Antibody Fv variants against a bacterial DUF4258 domain-containing protein

The target is a bacterial DUF4258 domain-containing protein: MARERRLPDDPIGFIQNCVRRGRILWTYHVNMRLASRFIPRETILASVDTYELVEAYPDDKHLPSYLLLARHGSEALHVLFAADIEGDNVRVVTSYRPDPREWQPDMKTRGRKP

The starting antibody Fv, numbered sequentially along each chain, is: VH: EVTLKESGPALVKPTQTLTLTCTFSGFSLSDSSIWGGWIRQPPGKALEWLANIYYKDDKDYNPSLKNRLTISKDTSKNQVVLTMTNMDPVDTATYYCARGLKVVFDVWGQGTMVTVSS VL: DIQMTQSPSSLSASVGDRVTITCLASEDINSLLAWYQQKPGKAPKLLIYAANYLQSGVPSRFSGSGSGTDYTLTISSLQPEDFATYYCQQPKNNVMTFGGGTKVEIK

Predicted complex (target, then binder):
């Protein structure tokens, strides 16, 4: 009856292709969150070719999700994408500028415990 | 230097199948950030998108032409190929291939004029 | 399909003028908007991507703005080499659509 959750074989490639194809979803809540953090959606879109995996959450409650590093100019962002293989789309769950007190200079490796 | 070159017949008779090849130079189609597309432009008219092919052979087609179009790529030859069946005089246009990067077409070929007449 | 309506279809302006071209989408395209320049007999050239990002090598007098359904290309001080037709384009929901074009003539 219940099926095993479908995971992308290549999460970064799937997410990038969805972004390039315009199959990216933004909720009202996410849009309000990004506005309050001064993160333009355009920056997330423009950085698509730079996406790198930071952490994977294949067992996330609703869809598998992936925290990616995105870079544009001197700016670095973390973007959490949920991957919907069956719907052929991705959803932006959240985005923030990584805190250098919590992340090493590569912005992909967590810092030491305080 | 990045360049794209369209090749194929300049004249096609109605009902025939058109095959166009785009050869990429200065970069590789095996790069996961690179995708390709085809766009046409009838003389004096606007641009019309035809088809895209992405990393891992994901493909998108113009819905109004989907039944007539096939796009493929050969990464070993660095080529993208478009096939369009049942050509008609209204399909007379300049056909462009273009490289996709990010969410846009950042480099275009010079285009090839295809005339459909008996 | 998402329709893209460009206006005006053509315009004439003097060197040094500020020129504004608009593009209306039939639904929200989430800033997935590009602008291309095409000179007679030549292939299109990318100017702006993701609504407001300037492509490398494009002069800073070009800028893009807008969100949702309404987008604008601005040329802050028109130059003789800007004589061309300009197209907007969107890729949302894996179907790409171009606007009808805006022809800019220098006078």
């Amino acid at each position: 009856m219940a099926r095993e959750r479908r995971l992308p074989d290549d999460p970064i490639g799937f997410i990038q292709n969805c972004v390039r194809r315009g199959r990216i979803l933004w909720t009202y809540h996410v849009n309000m969150r990004l506005a309050s953090r001064f993160i333009p959606r355009e920056t997330i879109l423009a950085s698509v070719d730079t996406y790198e995996l930071v952490e994977a959450y294949p067992d996330d409650k609703h869809l598998p999700s992936y925290l990616l590093l995105a870079r544009h100019g001197s700016e670095a962002l973390h973007v959490l994408f949920a991957a919907d293989i069956e719907g052929d789309n991705v959803r932006v769950v959240t985005s923030y500028r990584p805190d250098p007190r919590e992340w090493q200079p590569d912005m992909k490796t967590r810092g030491r415990k305080p | 230097e990045v360049t794209l070159k369209e090749s194929g017949p300049a004249l096609v008779k109605p009902t025939q199948t058109l095959t166009l090849t785009c050869t990429f130079s200065g970069f590789s189609l095996s790069d996961s950030s690179i995708w390709g597309g085809w766009i046409r432009q009838p003389p004096g008219k606007a641009l019309e998108w035809l088809a895209n092919i992405y990393y891992k052979d994901d493909k998108d087609y113009n819905p109004s032409l989907k039944n007539r179009l096939t796009i493929s790529k050969d990464t070993s030859k660095n080529q993208v190929v478009l096939t369009m069946t049942n050509m008609d005089p209204v399909d007379t246009a300049t056909y462009y291939c273009a490289r996709g990067l990010k969410v846009v077409f950042d480099v275009w070929g010079q285009g090839t004029m295809v005339t459909v007449s008996s | 399909d998402i329709q893209m309506t460009q206006s005006p279809s053509s315009l004439s302006a003097s060197v040094g003028d500020r020129v504004t071209i608009t593009c209306l989408a039939s639904e929200d395209i989430n800033s997935l908007l590009a602008w291309y320049q095409q000179k007679p007999g030549k292939a299109p050239k990318l100017l702006i991507y993701a609504a407001n990002y300037l492509q490398s090598g494009v002069p800073s007098r070009f800028s893009g703005s807008g969100s949702g359904t309404d987008y604008t290309l601005t040329i802050s001080s028109l130059q003789p080499e800007d004589f061309a037709t300009y197209y907007c384009q969107q890729p949302k929901n894996n179907v790409m659509t171009f606007g009808g074009g805006t022809k800019v003539e220098i006078k």

Every structure and effect described here is a prediction, and none rests on a binding measurement.

The first mutant, heavy-chain K102->Y, is predicted to be strongly deleterious. In the starting design, this CDR-H3 lysine lies against target A46 and V48, and its backbone hydrogen-bonds to target D49. With tyrosine, the complex cannot be modelled reliably, so the new contacts are unknown. A rigid ring may not fit where a slender, flexible chain does. The starting design remains the incumbent, the best design so far.

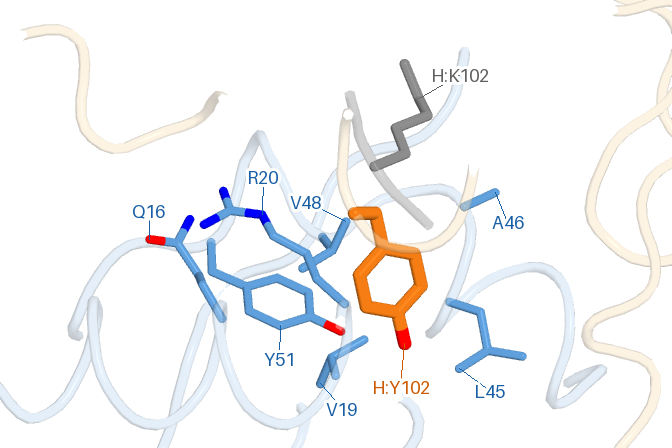
Heavy-chain K102->Y is overlaid on the starting pose near target A46 and V48, with the old side chain gray, the new one orange and target residues blue. Throughout, dashed lines are the polar contacts of just the one model drawn; only those that persist from model to model count as bonds in the text.

Heavy-chain S33->Y/D58->I is also predicted to be highly deleterious. S33 in CDR-H1 touches target D49, while D58 in CDR-H2 hydrogen-bonds to target N17. The mutant has no dependable binding geometry. Tyrosine could crowd its site and isoleucine cannot form a side-chain hydrogen bond, but their effects cannot be separated.

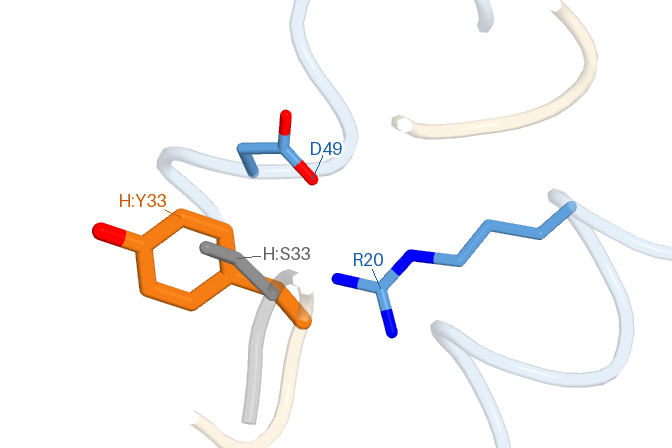
Heavy-chain S33->Y is overlaid on the starting pose beside target R20 and D49.

Light-chain L32->Y is predicted to be beneficial. The CDR-L1 leucine rests against target G22 and L45. Tyrosine keeps both contacts, reaches target V19 and I24, and hydrogen-bonds to the V19 backbone. A ring tipped with a hydroxyl seems well suited to this nonpolar patch with an accessible backbone group. The gain comes although heavy-chain K102 leaves target A46, and light-chain N30 and Y53 lose hydrogen bonds to target R41 and the T43 backbone, respectively. This mutant becomes the incumbent.

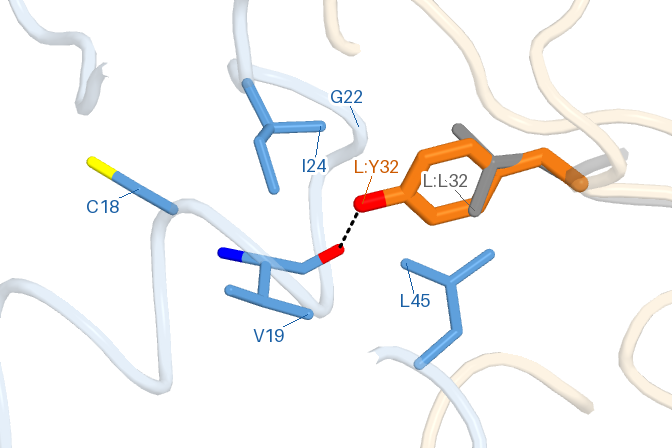
Light-chain L32->Y is shown among target V19, G22, I24 and L45.

For light-chain P91->Y, the predicted effect is strongly deleterious. The CDR-L3 proline only grazes target R20, R21 and G22, and no convincing complex emerges with tyrosine. The large ring may need more room than this site offers.

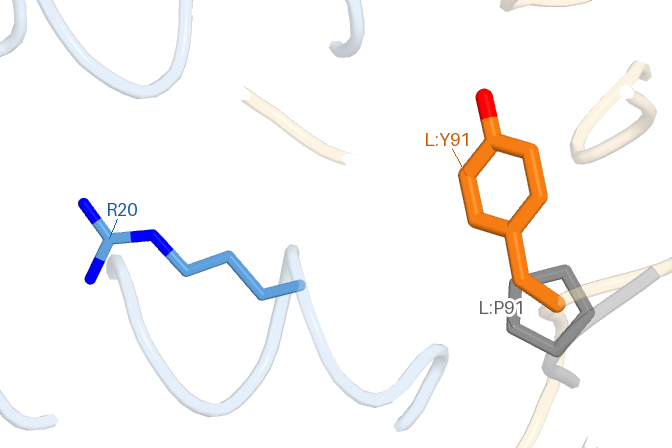
Light-chain P91->Y is placed on the incumbent's pose next to target R20.

The combination heavy-chain Y55->S/light-chain D28->W is predicted to be severely deleterious. Y55 in CDR-H2 hydrogen-bonds through its backbone to target N17, and D28 in CDR-L1 has no persistent target contact. The mutant cannot be placed on the target with confidence. The old contacts do not explain why, since serine could make the same backbone bond.

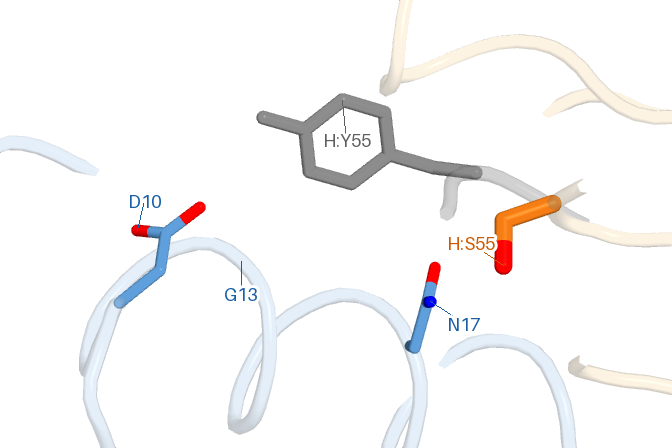
Heavy-chain Y55->S is overlaid on the incumbent's pose near target D10, G13 and N17.

In CDR-H3, heavy-chain K102->M/V103->R is predicted to be deleterious by a wide margin. The incumbent's K102 contacts target V48 and bonds through its backbone to D49, while its V103 sits against target V19. The mutant's contacts are uncertain. A long, positive arginine plausibly suits neither that nonpolar contact nor nearby target R20, although replacing the lysine may also contribute.

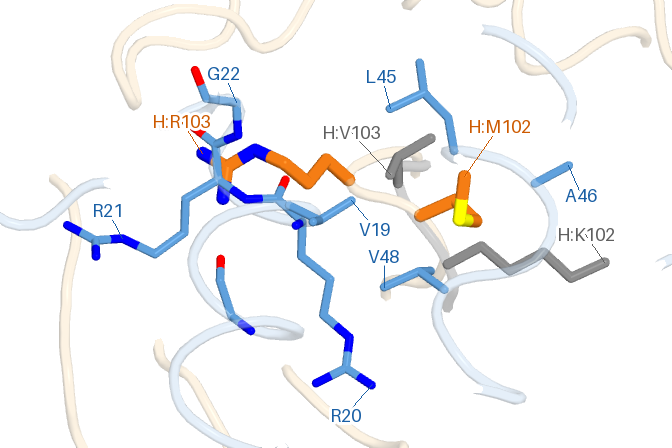
Heavy-chain K102->M/V103->R is set on the incumbent's pose among target V19, R20, A46 and V48.

Light-chain Y49->R has a large deleterious effect in the prediction. Although it belongs to the framework, this tyrosine lies against target A46. Arginine yields no trustworthy bound structure, perhaps because a charged group covers the alanine's methyl less well than an aromatic ring does.

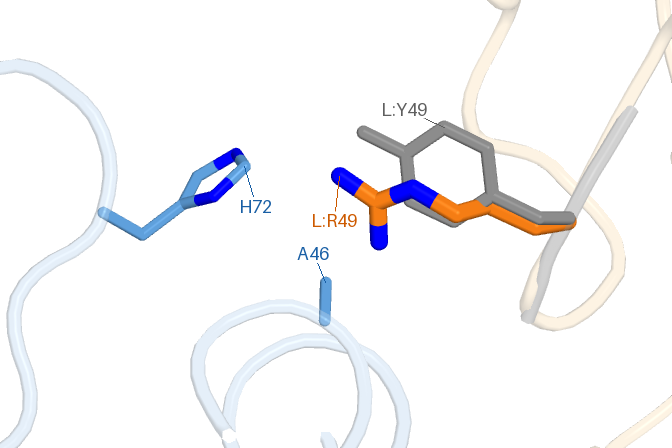
Light-chain Y49->R is overlaid on the incumbent's pose beside target A46 and H72.

Heavy-chain V103->H/light-chain P91->E is predicted to be strongly deleterious. The valine contacts target V19, and the proline skims target R20 through G22. Both are replaced by larger, polar residues, and the mutant finds no well-defined placement. Burying those groups may be costly, but neither mutation can be blamed individually.

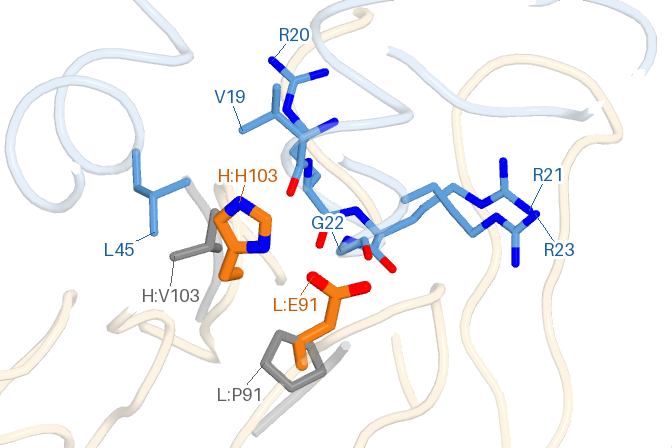
Heavy-chain V103->H/light-chain P91->E is placed on the incumbent's pose along target V19 through R23.

Light-chain Y53->I, in CDR-L2, is predicted to be beneficial. Tyrosine touches target E42, T43, A46 and H72 and hydrogen-bonds to T43, whereas isoleucine touches only E42. Light-chain A50 now meets target E42 too, while heavy-chain K102 loses its packing with target V48 and light-chain Y32 its packing with target V19. The smaller side chain may let the loop settle differently, but the contacts alone do not account for the gain. The incumbent now carries light-chain Y32 and I53.

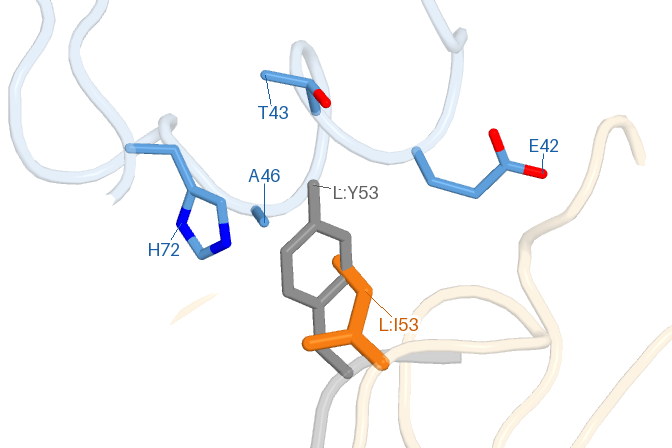
Light-chain Y53->I is shown with target E42, T43, A46 and H72.

The prediction for heavy-chain K102->E is strongly deleterious. At this stage the lysine's only steady contact is its backbone hydrogen bond to target D49, yet glutamate leaves no credible complex. Repulsion from target D49 is possible. Since uncharged tyrosine also fares badly, the broader inference is that this site prefers lysine's positive charge, its long flexible shape, or both.

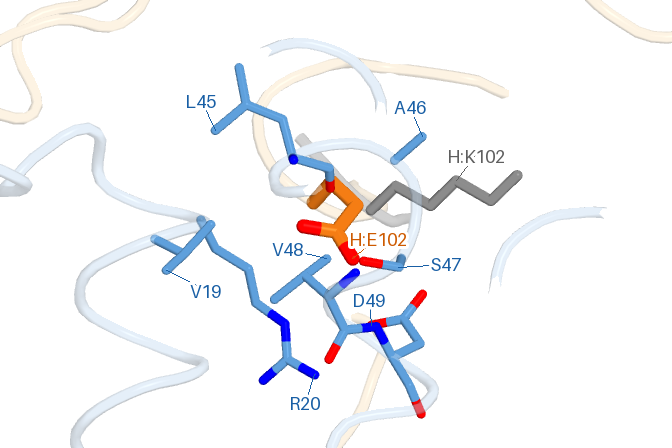
Heavy-chain K102->E is overlaid on the incumbent's pose near target A46, V48 and D49.

Heavy-chain S33->N is predicted to be beneficial. Serine simply touches target D49. Asparagine retains that contact and adds hydrogen bonds to target R20 and the D49 backbone, while light-chain I53 gains contact with target H72. A compact amide apparently reaches polar partners that serine cannot, without the bulk of the tyrosine tried earlier in a pair. The mutation joins the incumbent.

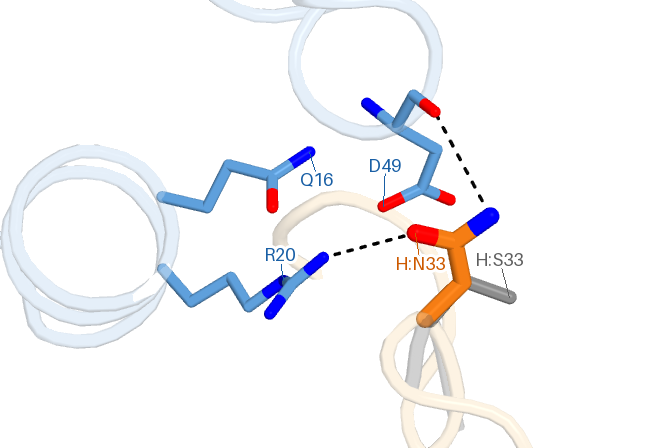
Heavy-chain S33->N is shown beside target Q16, R20 and D49.

With heavy-chain Y54->D, the predicted outcome is severely deleterious. The CDR-H2 tyrosine lies against target R20 and R21, and the aspartate mutant has no reliable bound arrangement. An acid might look like a natural partner for arginines, but they also pack well against aromatic rings, and that broad surface seems to matter more here.

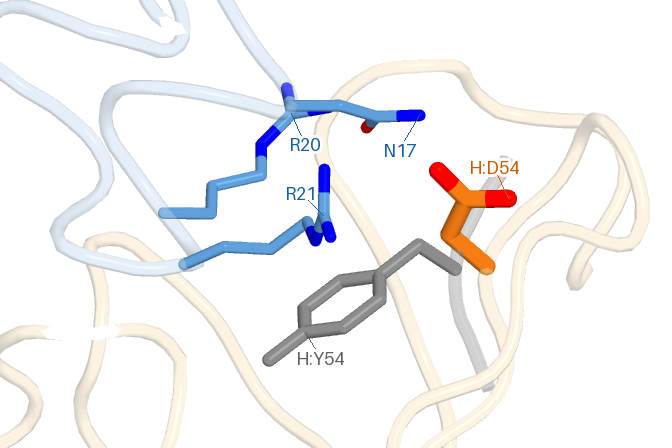
Heavy-chain Y54->D is set on the incumbent's pose near target N17, R20 and R21.

Heavy-chain V103->T is predicted to be deleterious, though less drastically. Valine contacts target V19, whereas threonine contacts target R20. Heavy-chain W35 loses its own contact with that arginine, and heavy-chain K102 loses its backbone bond to target D49. Threonine is nearly valine's size, so the result suggests a need for nonpolar character, consistent with the pairs containing arginine or histidine here. Valine stays.

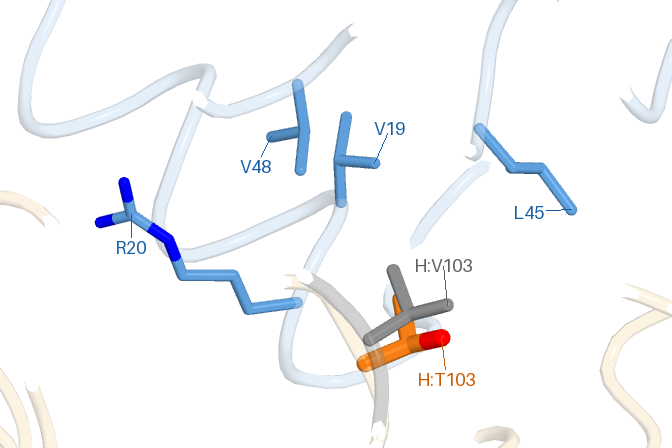
Heavy-chain V103->T is shown among target V19, R20, L45 and V48.

In CDR-L3, light-chain P91->L/N94->G is predicted to be beneficial. Leucine packs against target R21 and G22, which proline only brushes. Glycine gives up asparagine's packing and hydrogen bond with target R23 but keeps the bond between its backbone and that of target R21. Heavy-chain D58 gains packing and a salt bridge with target R21, and heavy-chain D60 gains a salt bridge with target R23. Meanwhile, heavy-chain N33 and K102 lose hydrogen bonds to target D49, and heavy-chain Y55 loses a contact with target G13. Leucine may fill space without tyrosine's bulk or glutamate's charge, and glycine may free target R23 to pair with an acid. Neither is tested alone, and both enter the incumbent.

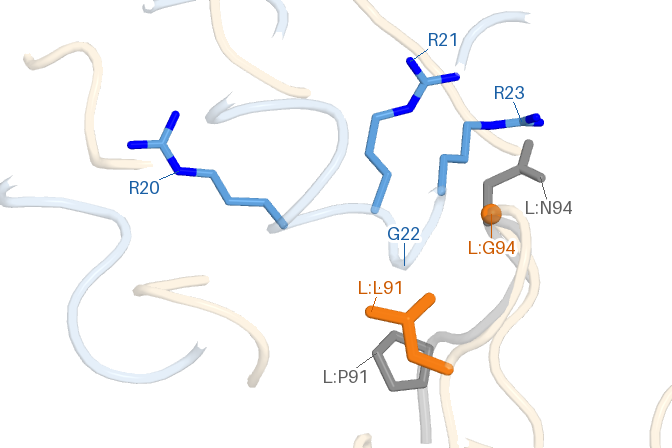
Light-chain P91->L/N94->G is shown along target R20, R21, G22 and R23.

Heavy-chain Y55->Q/light-chain N30->T is predicted to be neutral. Glutamine preserves the backbone hydrogen bond to target N17, and threonine in CDR-L1 touches target W26 and R41 as asparagine does. Heavy-chain D60 loses its salt bridge to target R23, and heavy-chain K102 loses a regained contact with target A46, at no clear net cost. The incumbent is unchanged.

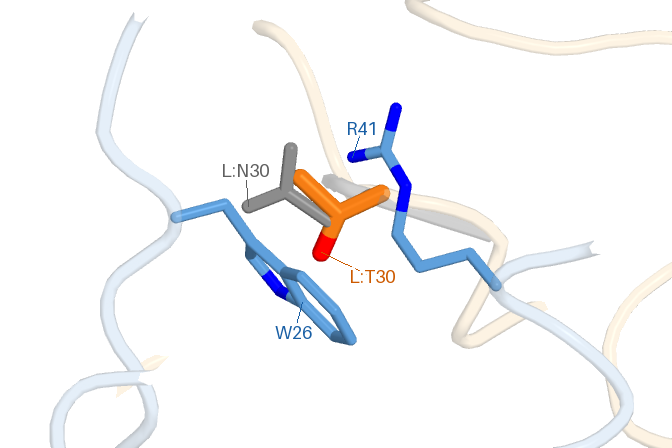
Light-chain N30->T is shown beside target W26 and R41.

For heavy-chain W35->Y/Y55->Q, the prediction is again neutral. Tyrosine in CDR-H1 takes over tryptophan's contact with target R20, suggesting that either ring can serve, and glutamine keeps the backbone bond to target N17. Heavy-chain K102 gains a hydrogen bond to the target A46 backbone, while heavy-chain V103 loses contact with target V19. Neither mutation is carried forward.

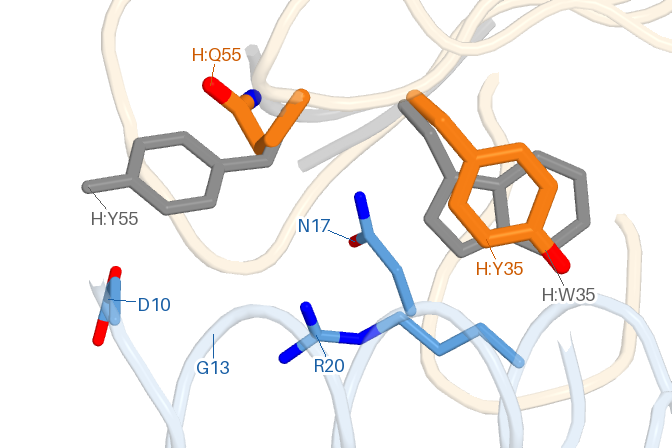
Heavy-chain W35->Y/Y55->Q is shown with target D10, G13, N17 and R20.

The best design overall combines heavy-chain S33->N with light-chain L32->Y/Y53->I/P91->L/N94->G. It is predicted to be far better than the start, with a confidently modelled interface. Its sequence is: VH: EVTLKESGPALVKPTQTLTLTCTFSGFSLSDSNIWGGWIRQPPGKALEWLANIYYKDDKDYNPSLKNRLTISKDTSKNQVVLTMTNMDPVDTATYYCARGLKVVFDVWGQGTMVTVSS VL: DIQMTQSPSSLSASVGDRVTITCLASEDINSYLAWYQQKPGKAPKLLIYAANILQSGVPSRFSGSGSGTDYTLTISSLQPEDFATYYCQQLKNGVMTFGGGTKVEIK

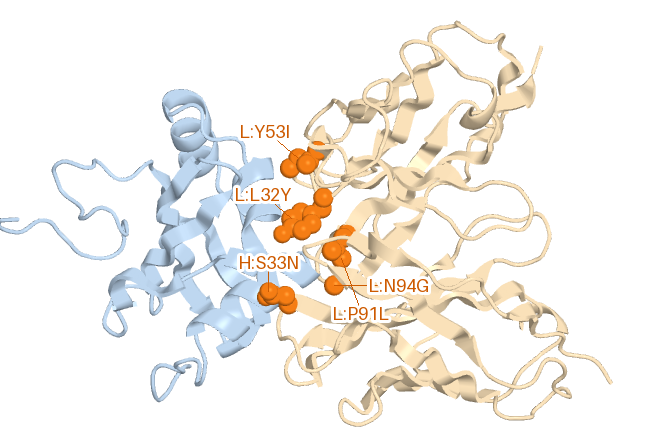
The final complex shows the target in pale blue, the binder in pale orange and the side chains that differ from the start as orange spheres.

Against this target, the predictions favor a binder that surrounds target R20, R21 and R23 with aromatic, acidic and hydrogen-bonding groups. On the heavy chain, that means tyrosine at 54, tryptophan or tyrosine at 35, aspartates at 58 and 60, and asparagine at 33. The nonpolar surface around target V19, I24, L45 and A46 is best served by tyrosines at light-chain 32 and 49, valine at heavy-chain 103 and lysine at heavy-chain 102. On the light chain, isoleucine is preferred to tyrosine at 53, and leucine at 91 is favored together with glycine at 94. Heavy-chain 55 tolerates glutamine, and light-chain 30 threonine, in the pairs tested.

The predictions argue against tyrosine or glutamate at heavy-chain 102, polar residues at heavy-chain 103, tyrosine at light-chain 91, and trading the ring for aspartate at heavy-chain 54 or for arginine at light-chain 49. Overall, they favor side chains that fit their local surface, even when another choice offers more contacts or an opposite charge.